Student: The target is a YCII-related domain-containing protein from Micrococcaceae.

Target sequence: MSIFAVEYVYGPEAEEARVEHRPKHREWLAALAEAEVVLASGPYADGAGALLIINAADEAAVQELISQDPMTVGGGVTGLKISGWDPVIGQLSKYVG

Starting minibinder: QSYLVHEFKFLLRLLRKMEKEGITEPDRRTFKIIFNYSSKVYKRKAREAKENPNVSKEVKEEIREEKRVFKEVIKMRKKVLGQ

In silico complex, binder last:
């Protein structure tokens, strides 16, 4: 199994969209967390983006997942970076296969 | 165990919970979200493997097991949710 760090960019131009779609976005995250698809998620302290730690088979699966995010569908995300990530140290190291 | 088998087994556990304890809207929502995601991932993986002549025996065996468990999810979804 593989871990991915997904960074959302929250451009100021899409703040209204983010406010509108945040409740559904949070419901979506909660379901994925229950299924251990999302291991951690949260906005950056400066409000300029968010980090999602995703447990997925490959990057194509991550892209499929992100395409269904109400925040993405609703136009709240203005940039995206997907990185394979190896949490060798810390409490998430149990997900390193 | 493949990632998809893990997620399909999660879906089976959720369906068994709903059958035993009753269907709640949070559980129905969770099922829909995970099922839509994992089924699309499975279908793409299976299609790409069918189109690739160089697919390893290990990948073929993995997809066969994923298909088996996915069929179980479909069968139980009809039983529990009528879908």
């Amino acid at each position: 199994m593989s871990i991915f760090a997904v960074e959302y960019v929250y451009g100021p131009e899409a703040e209204e969209a983010r406010v509108e779609h945040r409740p559904k976005h949070r419901e979506w995250l909660a379901a994925l967390a229950e299924a251990e698809v999302v291991l951690a998620s949260g906005p950056y302290a400066d409000g300029a983006g968010a980090l999602l730690i995703i447990n997925a088979a490959d990057e194509a699966a991550v892209q499929e997942l992100i395409s269904q995010d109400p925040m993405t569908v609703g136009g709240g995300v203005t940039g995206l970076k997907i990185s394979g990530w190896d949490p060798v140290i810390g409490q998430l190291s149990k997900y390193v296969g | 165990q493949s990632y998809l088998v893990h997620e399909f087994k999660f879906l089976l556990r959720l369906l068994r919970k709903m059958e035993k304890e009753g269907i709640t809207e949070p559980d129905r929502r969770t099922f829909k979200i995970i099922f839509n995601y994992s089924s699309k991932v499975y279908k793409r993986k299976a299609r790409e493997a069918k189109e690739n002549p160089n697919v390893s025996k290990e990948v073929k065996e993995e997809i066969r097991e994923e298909k088996r468990v996915f069929k179980e999810v479909i069968k139980m979804r009809k039983k529990v949710l009528g879908q």

Tutor: All structures and outcomes here are computed rather than measured, with each effect drawn from comparing predicted interfaces.

Student: The binder's F10, on helix 1, rests against the target's E34 and A35. Is the F10M design predicted to bind more tightly than the start?

Tutor: No, less tightly. M10 keeps only the contact with target A35, and binder T30 loses a hydrogen bond to target E34. A flexible chain probably covers this patch less well than a ring. The start remains the working design.

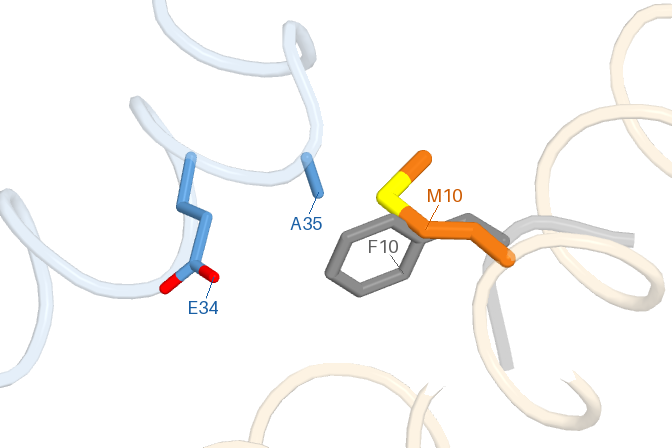
F10M beside target E34 and A35, with the old side chain gray, the new one orange and target residues blue. Dashes in these pictures mark polar contacts in a single prediction; only those that persist from model to model count as bonds in the text.

Student: Binder I34, on helix 2, touches target L32 and A35. True or false: I34F binds about as well as the working design?

Tutor: False; it is predicted to bind far worse. No reliable bound arrangement emerges, so there are no new contacts to read. The ring may be too bulky for this spot.

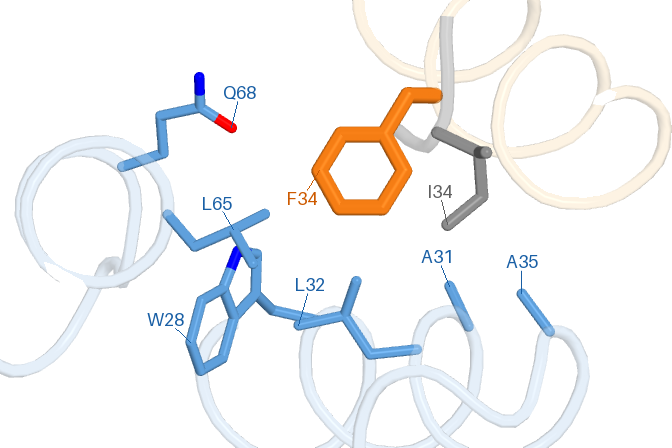
I34F among target W28, A31, L32 and A35.

Student: Binder I33 meets target W28, A31 and L32, while binder Y37 meets target V37 and L65. Is binding enhanced by I33V+Y37H?

Tutor: No, predicted binding is greatly diminished, and the binder's placement becomes uncertain. Both substitutions remove hydrophobic surface from helix 2, a plausible cause, but their effects cannot be separated.

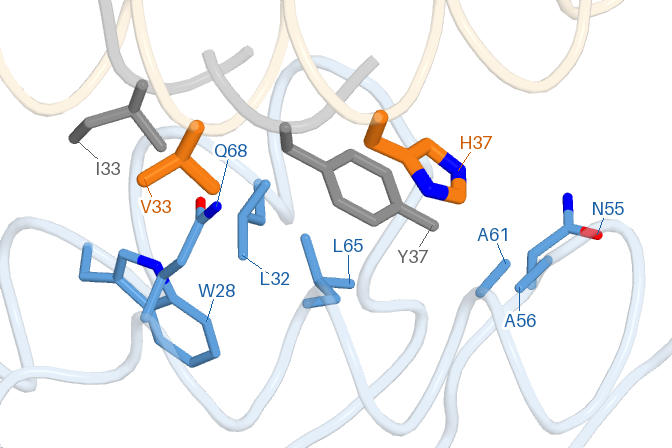
I33V+Y37H with target W28, L32 and L65 among the surrounding residues.

Student: Binder T30, on helix 2, touches target A31 and hydrogen-bonds to target E34. What is T30I likely to do to binding?

Tutor: It is expected to diminish it. I30 still touches target A31 but has no hydroxyl for the hydrogen bond. A nonpolar side chain probably makes a poor neighbor for the glutamate, and a new salt bridge from binder R44 to target D58 does not compensate.

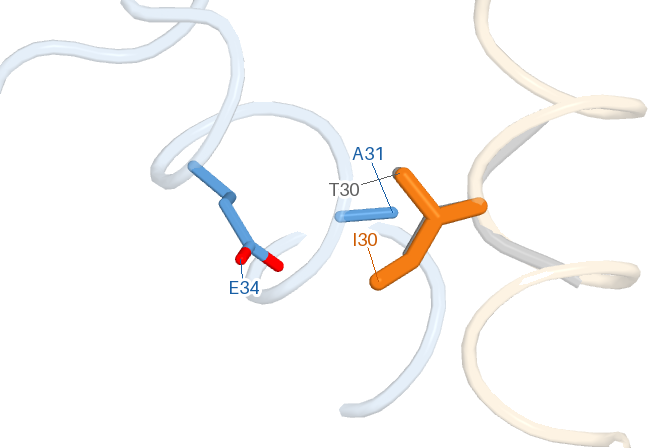
T30I beside target A31 and E34.

Student: Just before it, binder R29 lies against target E27. Does R29K hurt binding?

Tutor: No, predicted binding is essentially unchanged. K29 keeps that contact and adds a salt bridge to target E27, while binder T30 loses its hydrogen bond. Either positive residue seems to serve, and the working design keeps R29.

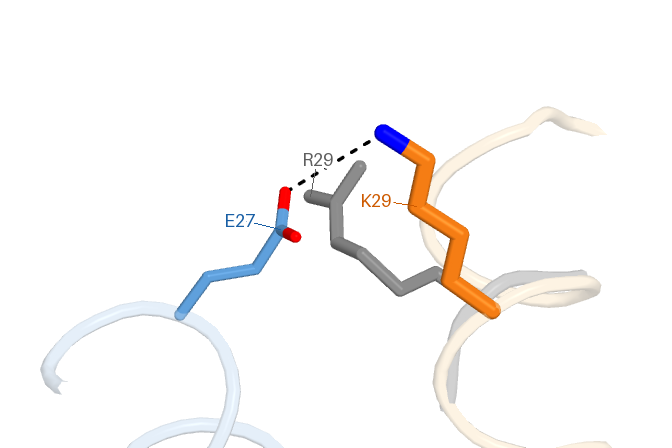
R29K next to target E27.

Student: Binder Y3, on helix 1, touches target M1, N55, A56 and A57, and hydrogen-bonds to the N55 backbone. Binder V41, on helix 2, touches target A61 and E64. Does Y3I+V41R bind more tightly or more loosely than the working design?

Tutor: Far more loosely, by prediction, with no dependable model of the complex. Isoleucine lacks tyrosine's ring and hydroxyl, and arginine may crowd the valine's site. Either or both could be responsible.

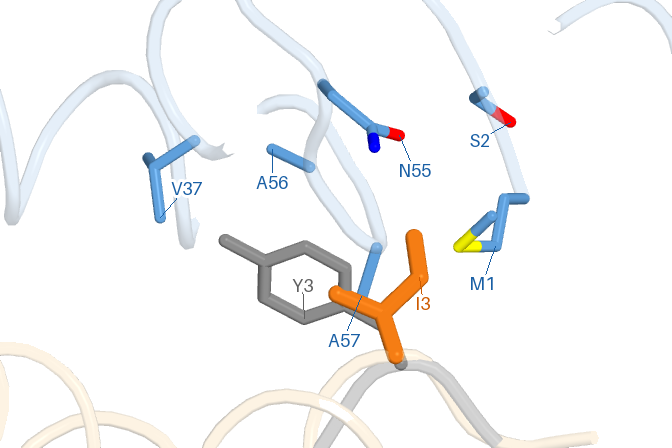
Y3I, overlaid on the earlier design's pose, near target M1, N55, A56 and A57.

Student: Binder M76, on helix 3, has no lasting contact with the target. M76L leaves binding about equal: true or false?

Tutor: True, about equal in the prediction. L76 makes no consistent contact either, which probably explains it, although the hydrogen bond from binder T30 drops out. M76 stays.

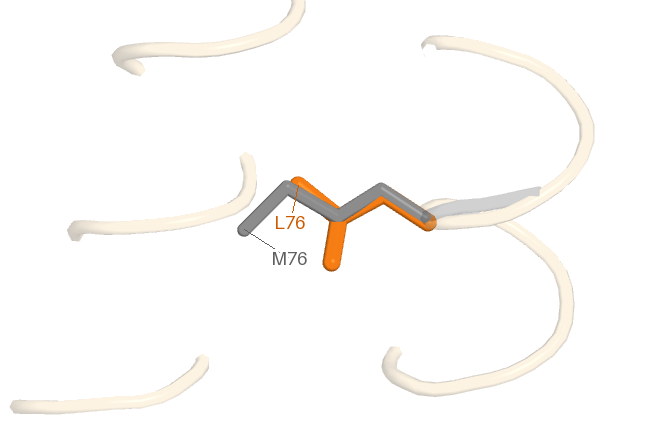
M76L, with no target residue close enough to draw.

Student: Back to binder I34 and its contacts with target L32 and A35. Does I34G enhance binding?

Tutor: No, computed binding falls sharply, and the binder finds no clear seat. Glycine removes the hydrophobic side chain and may also loosen helix 2.

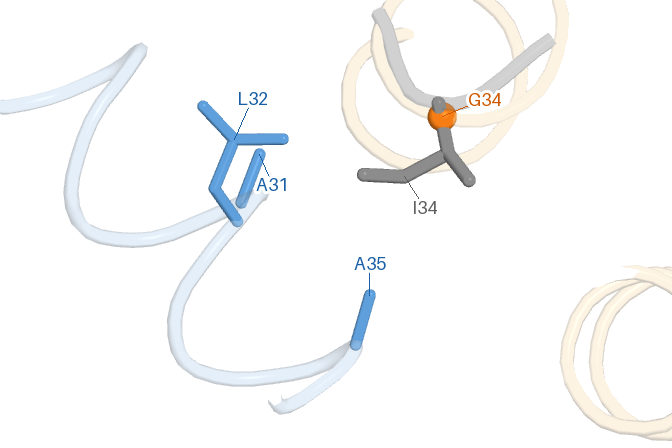
I34G beside target A31, L32 and A35.

Student: Binder F10 covers target E34 and A35, and binder T30 meets target A31 and E34. What should I expect from F10L+T30F?

Tutor: Much weaker predicted binding, with a complex too uncertain to interpret. The pair removes one ring and puts another beside the target's glutamate. Both could be costly, but neither is tested alone.

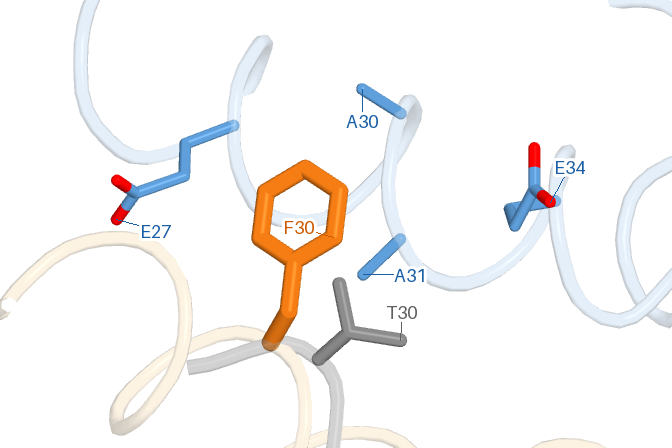
T30F near target E27, A30, A31 and E34.

Student: Binder E7, on helix 1, only grazes target A35 and V37. Does E7L hurt binding?

Tutor: No, it is predicted to help. L7 settles against target V37, though binder T30 loses its hydrogen bond. Leucine probably suits this nonpolar patch better than a charge that prefers water. E7L joins the working design.

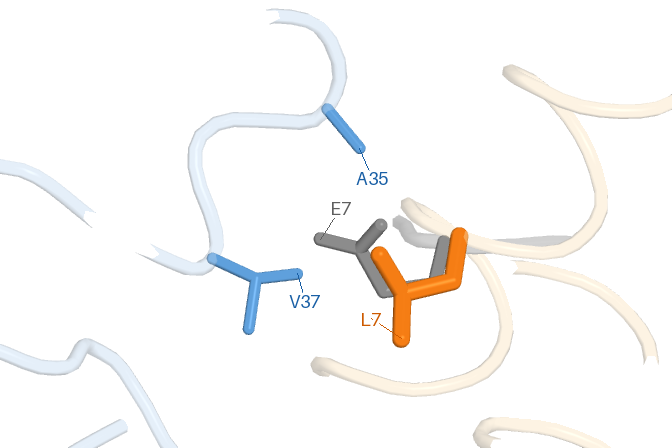
E7L beside target A35 and V37.

Student: In this working design, binder K40 on helix 2 touches target E64 and forms a salt bridge with it. Is binding tighter or looser with K40A?

Tutor: Neither; it is modelled to bind about as well. A40 still touches target E64 without the salt bridge, so that charge pair seems to add little. K40A is not adopted from this design.

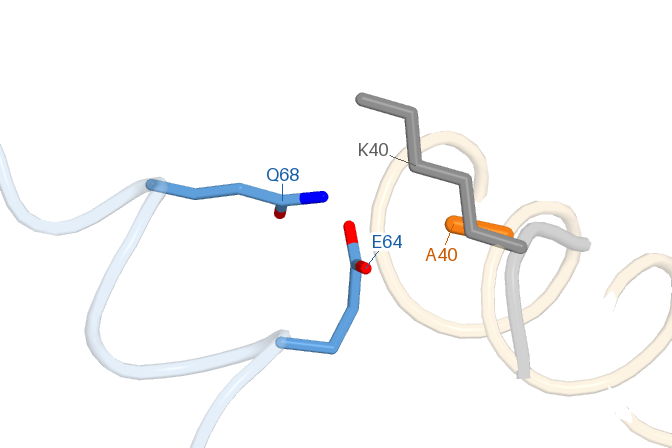
K40A near target E64 and Q68.

Student: Binder I33 sits against target W28, A31 and L32, and binder I34 against target L32 and A35. True or false: I33M+I34M binds about as well as the working design?

Tutor: False; predicted binding is worse. M33 loses target A31 and M34 loses target A35, while binder Y37 trades target V37 for A61. Compact, branched side chains may fit this helix surface better than long, flexible ones, though the blame cannot be divided.

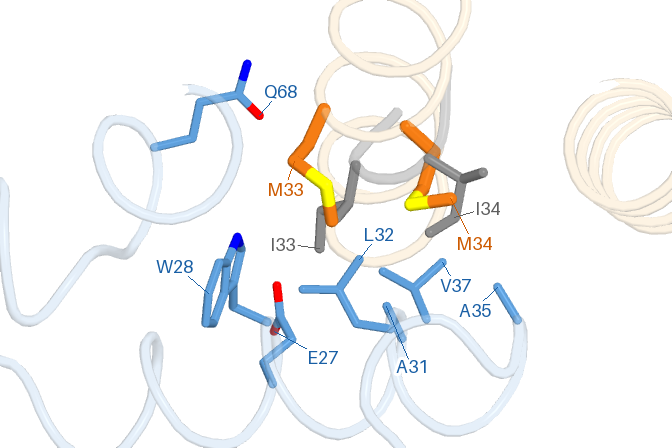
I33M+I34M facing target W28, A31, L32 and A35.

Student: Binder Y37 lies against target V37 and L65. Is binding enhanced by Y37G?

Tutor: No, it is predicted to be greatly diminished, with no trustworthy placement of the binder. The ring is probably an anchor, though glycine could also destabilize the helix.

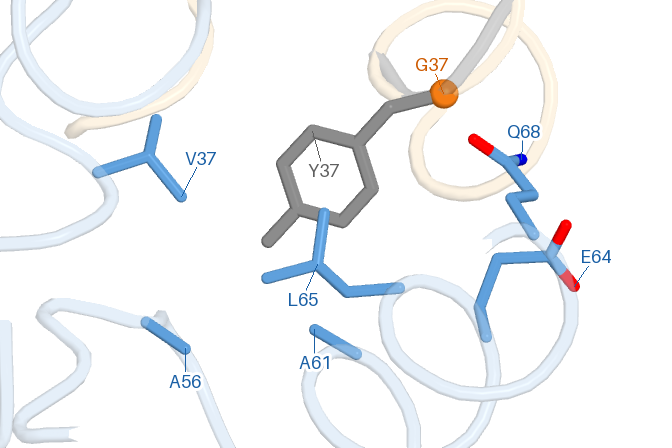
Y37G, overlaid on the earlier design's pose, near target V37, L65 and Q68.

Student: What is I34K likely to do, given that the binder's isoleucine touches target L32 and A35?

Tutor: It is expected to weaken binding severely, and no convincing complex forms. Burying a charge against those nonpolar residues is probably too costly.

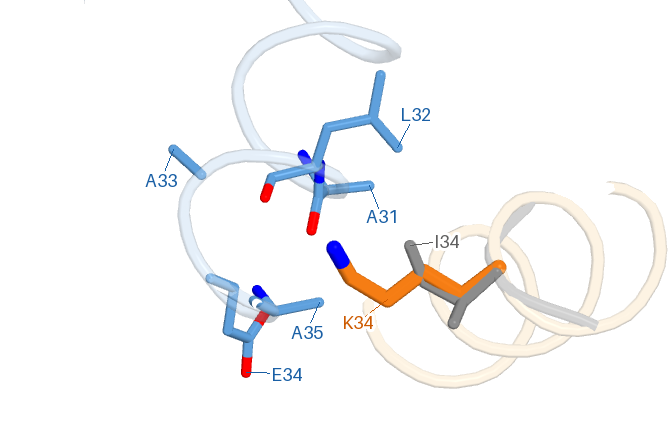
I34K, overlaid on the earlier design's pose, beside target A31, L32 and A35.

Student: Binder H6, on helix 1, just brushes target A35. Does H6R hurt?

Tutor: No, it improves predicted binding. R6 hydrogen-bonds to the backbone of target A35 and E36, where a helix gives way to a loop. Arginine's length probably lets it reach carbonyls that histidine cannot. The working design now carries H6R+E7L.

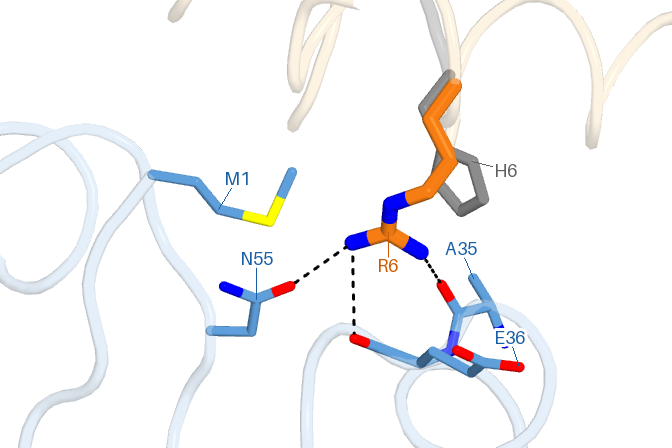
H6R with target M1, A35, E36 and N55.

Student: Binder L7 and Y37 both touch target V37, and the tyrosine also meets target L65. Would L7G+Y37A bind more tightly or more loosely?

Tutor: Much more loosely in the prediction, and the bound arrangement is unresolved. Stripping two side chains from one hydrophobic patch is the likely cause, with each one's share unknown.

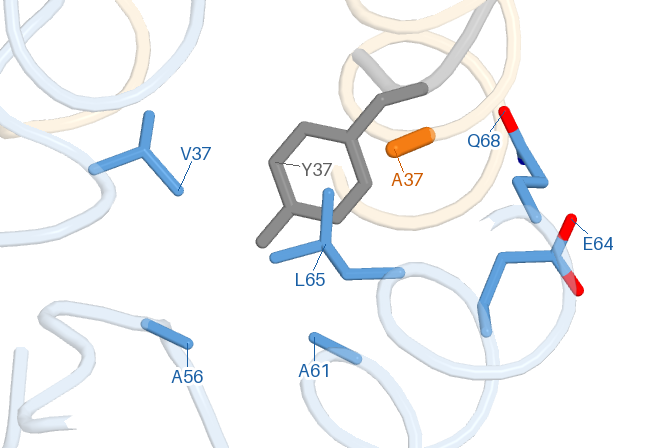
Y37A near target V37, A61, L65 and Q68.

Student: Binder I34 touches target L32 and A35, and binder K40 pairs with target E64. True or false: I34V+K40A binds about as well as the working design?

Tutor: False; it is predicted to bind better, and both substitutions are kept. V34 touches only target A35, and A40 touches target E64 without a salt bridge. The backbone at binder N36 and Y37 gains hydrogen bonds to target Q68, and binder V41 gains contact with target E64. Smaller side chains may let helix 2 sit closer. K40A alone is neutral in an earlier background, which points to the valine or to the combination.

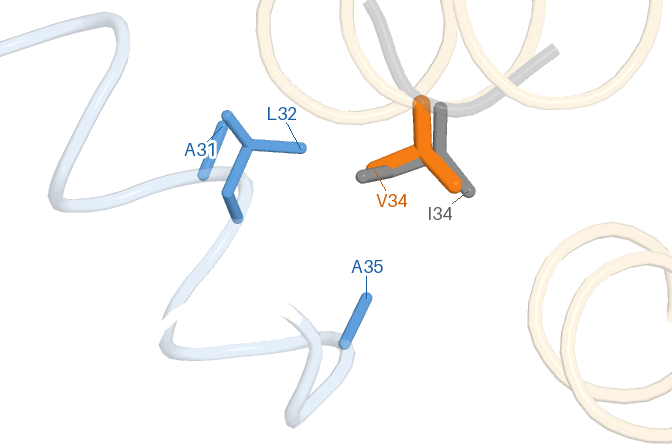
I34V beside target A31, L32 and A35.

Student: In the current working design, binder T30 touches target A31 and again hydrogen-bonds to target E34. Does T30K enhance binding?

Tutor: Yes, predicted binding is enhanced, and T30K is kept. K30 lies along both residues and forms a salt bridge with target E34. Binder I33 also reaches target E27, while binder R6 loses a hydrogen bond to target N55. Lysine probably succeeds by offering both a carbon chain for packing and a complementary charge, which isoleucine and phenylalanine lack.

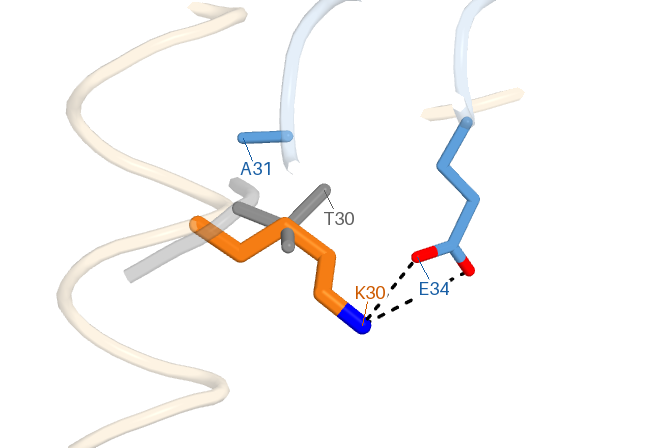
T30K beside target A31 and E34.

Student: Which design is best overall?

Tutor: H6R+E7L+T30K+I34V+K40A, which is predicted to bind far better than the start and has a confidently modelled interface.

Its sequence: QSYLVRLFKFLLRLLRKMEKEGITEPDRRKFKIVFNYSSAVYKRKAREAKENPNVSKEVKEEIREEKRVFKEVIKMRKKVLGQ

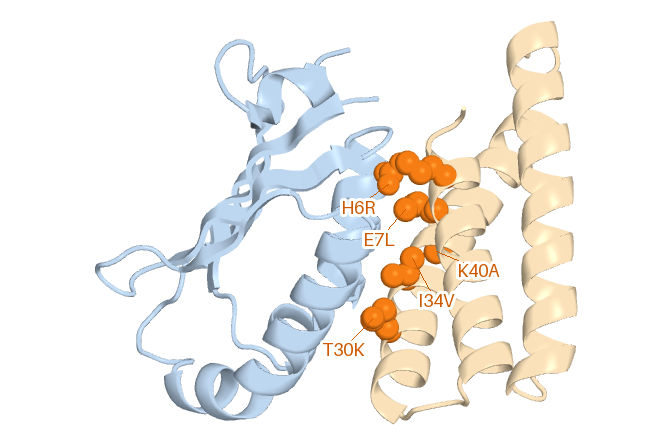
The final complex, with the target pale blue, the binder pale orange and side chains that differ from the start as orange spheres.

Student: What does this target want from a binder?

Tutor: The predictions favor a hydrophobic center on binder helix 2: isoleucine at 33 against target W28, A31 and L32, a compact branched residue such as valine at 34 against target A35, and tyrosine at 37 over target V37 and L65. Binder helix 1 extends it, with Y3 near target N55, L7 on target V37 and F10 over target E34 and A35.

At the edges they favor long, positive side chains: binder R6 for the backbone of target A35, K30 for target E34, and arginine or lysine at 29 for target E27. Alanine suffices at binder position 40.

In the binder, they disfavor a ring, a charge or glycine at 34, loss of the tyrosine at 37, methionine at 10, a purely nonpolar residue at 30 and an acid at 7.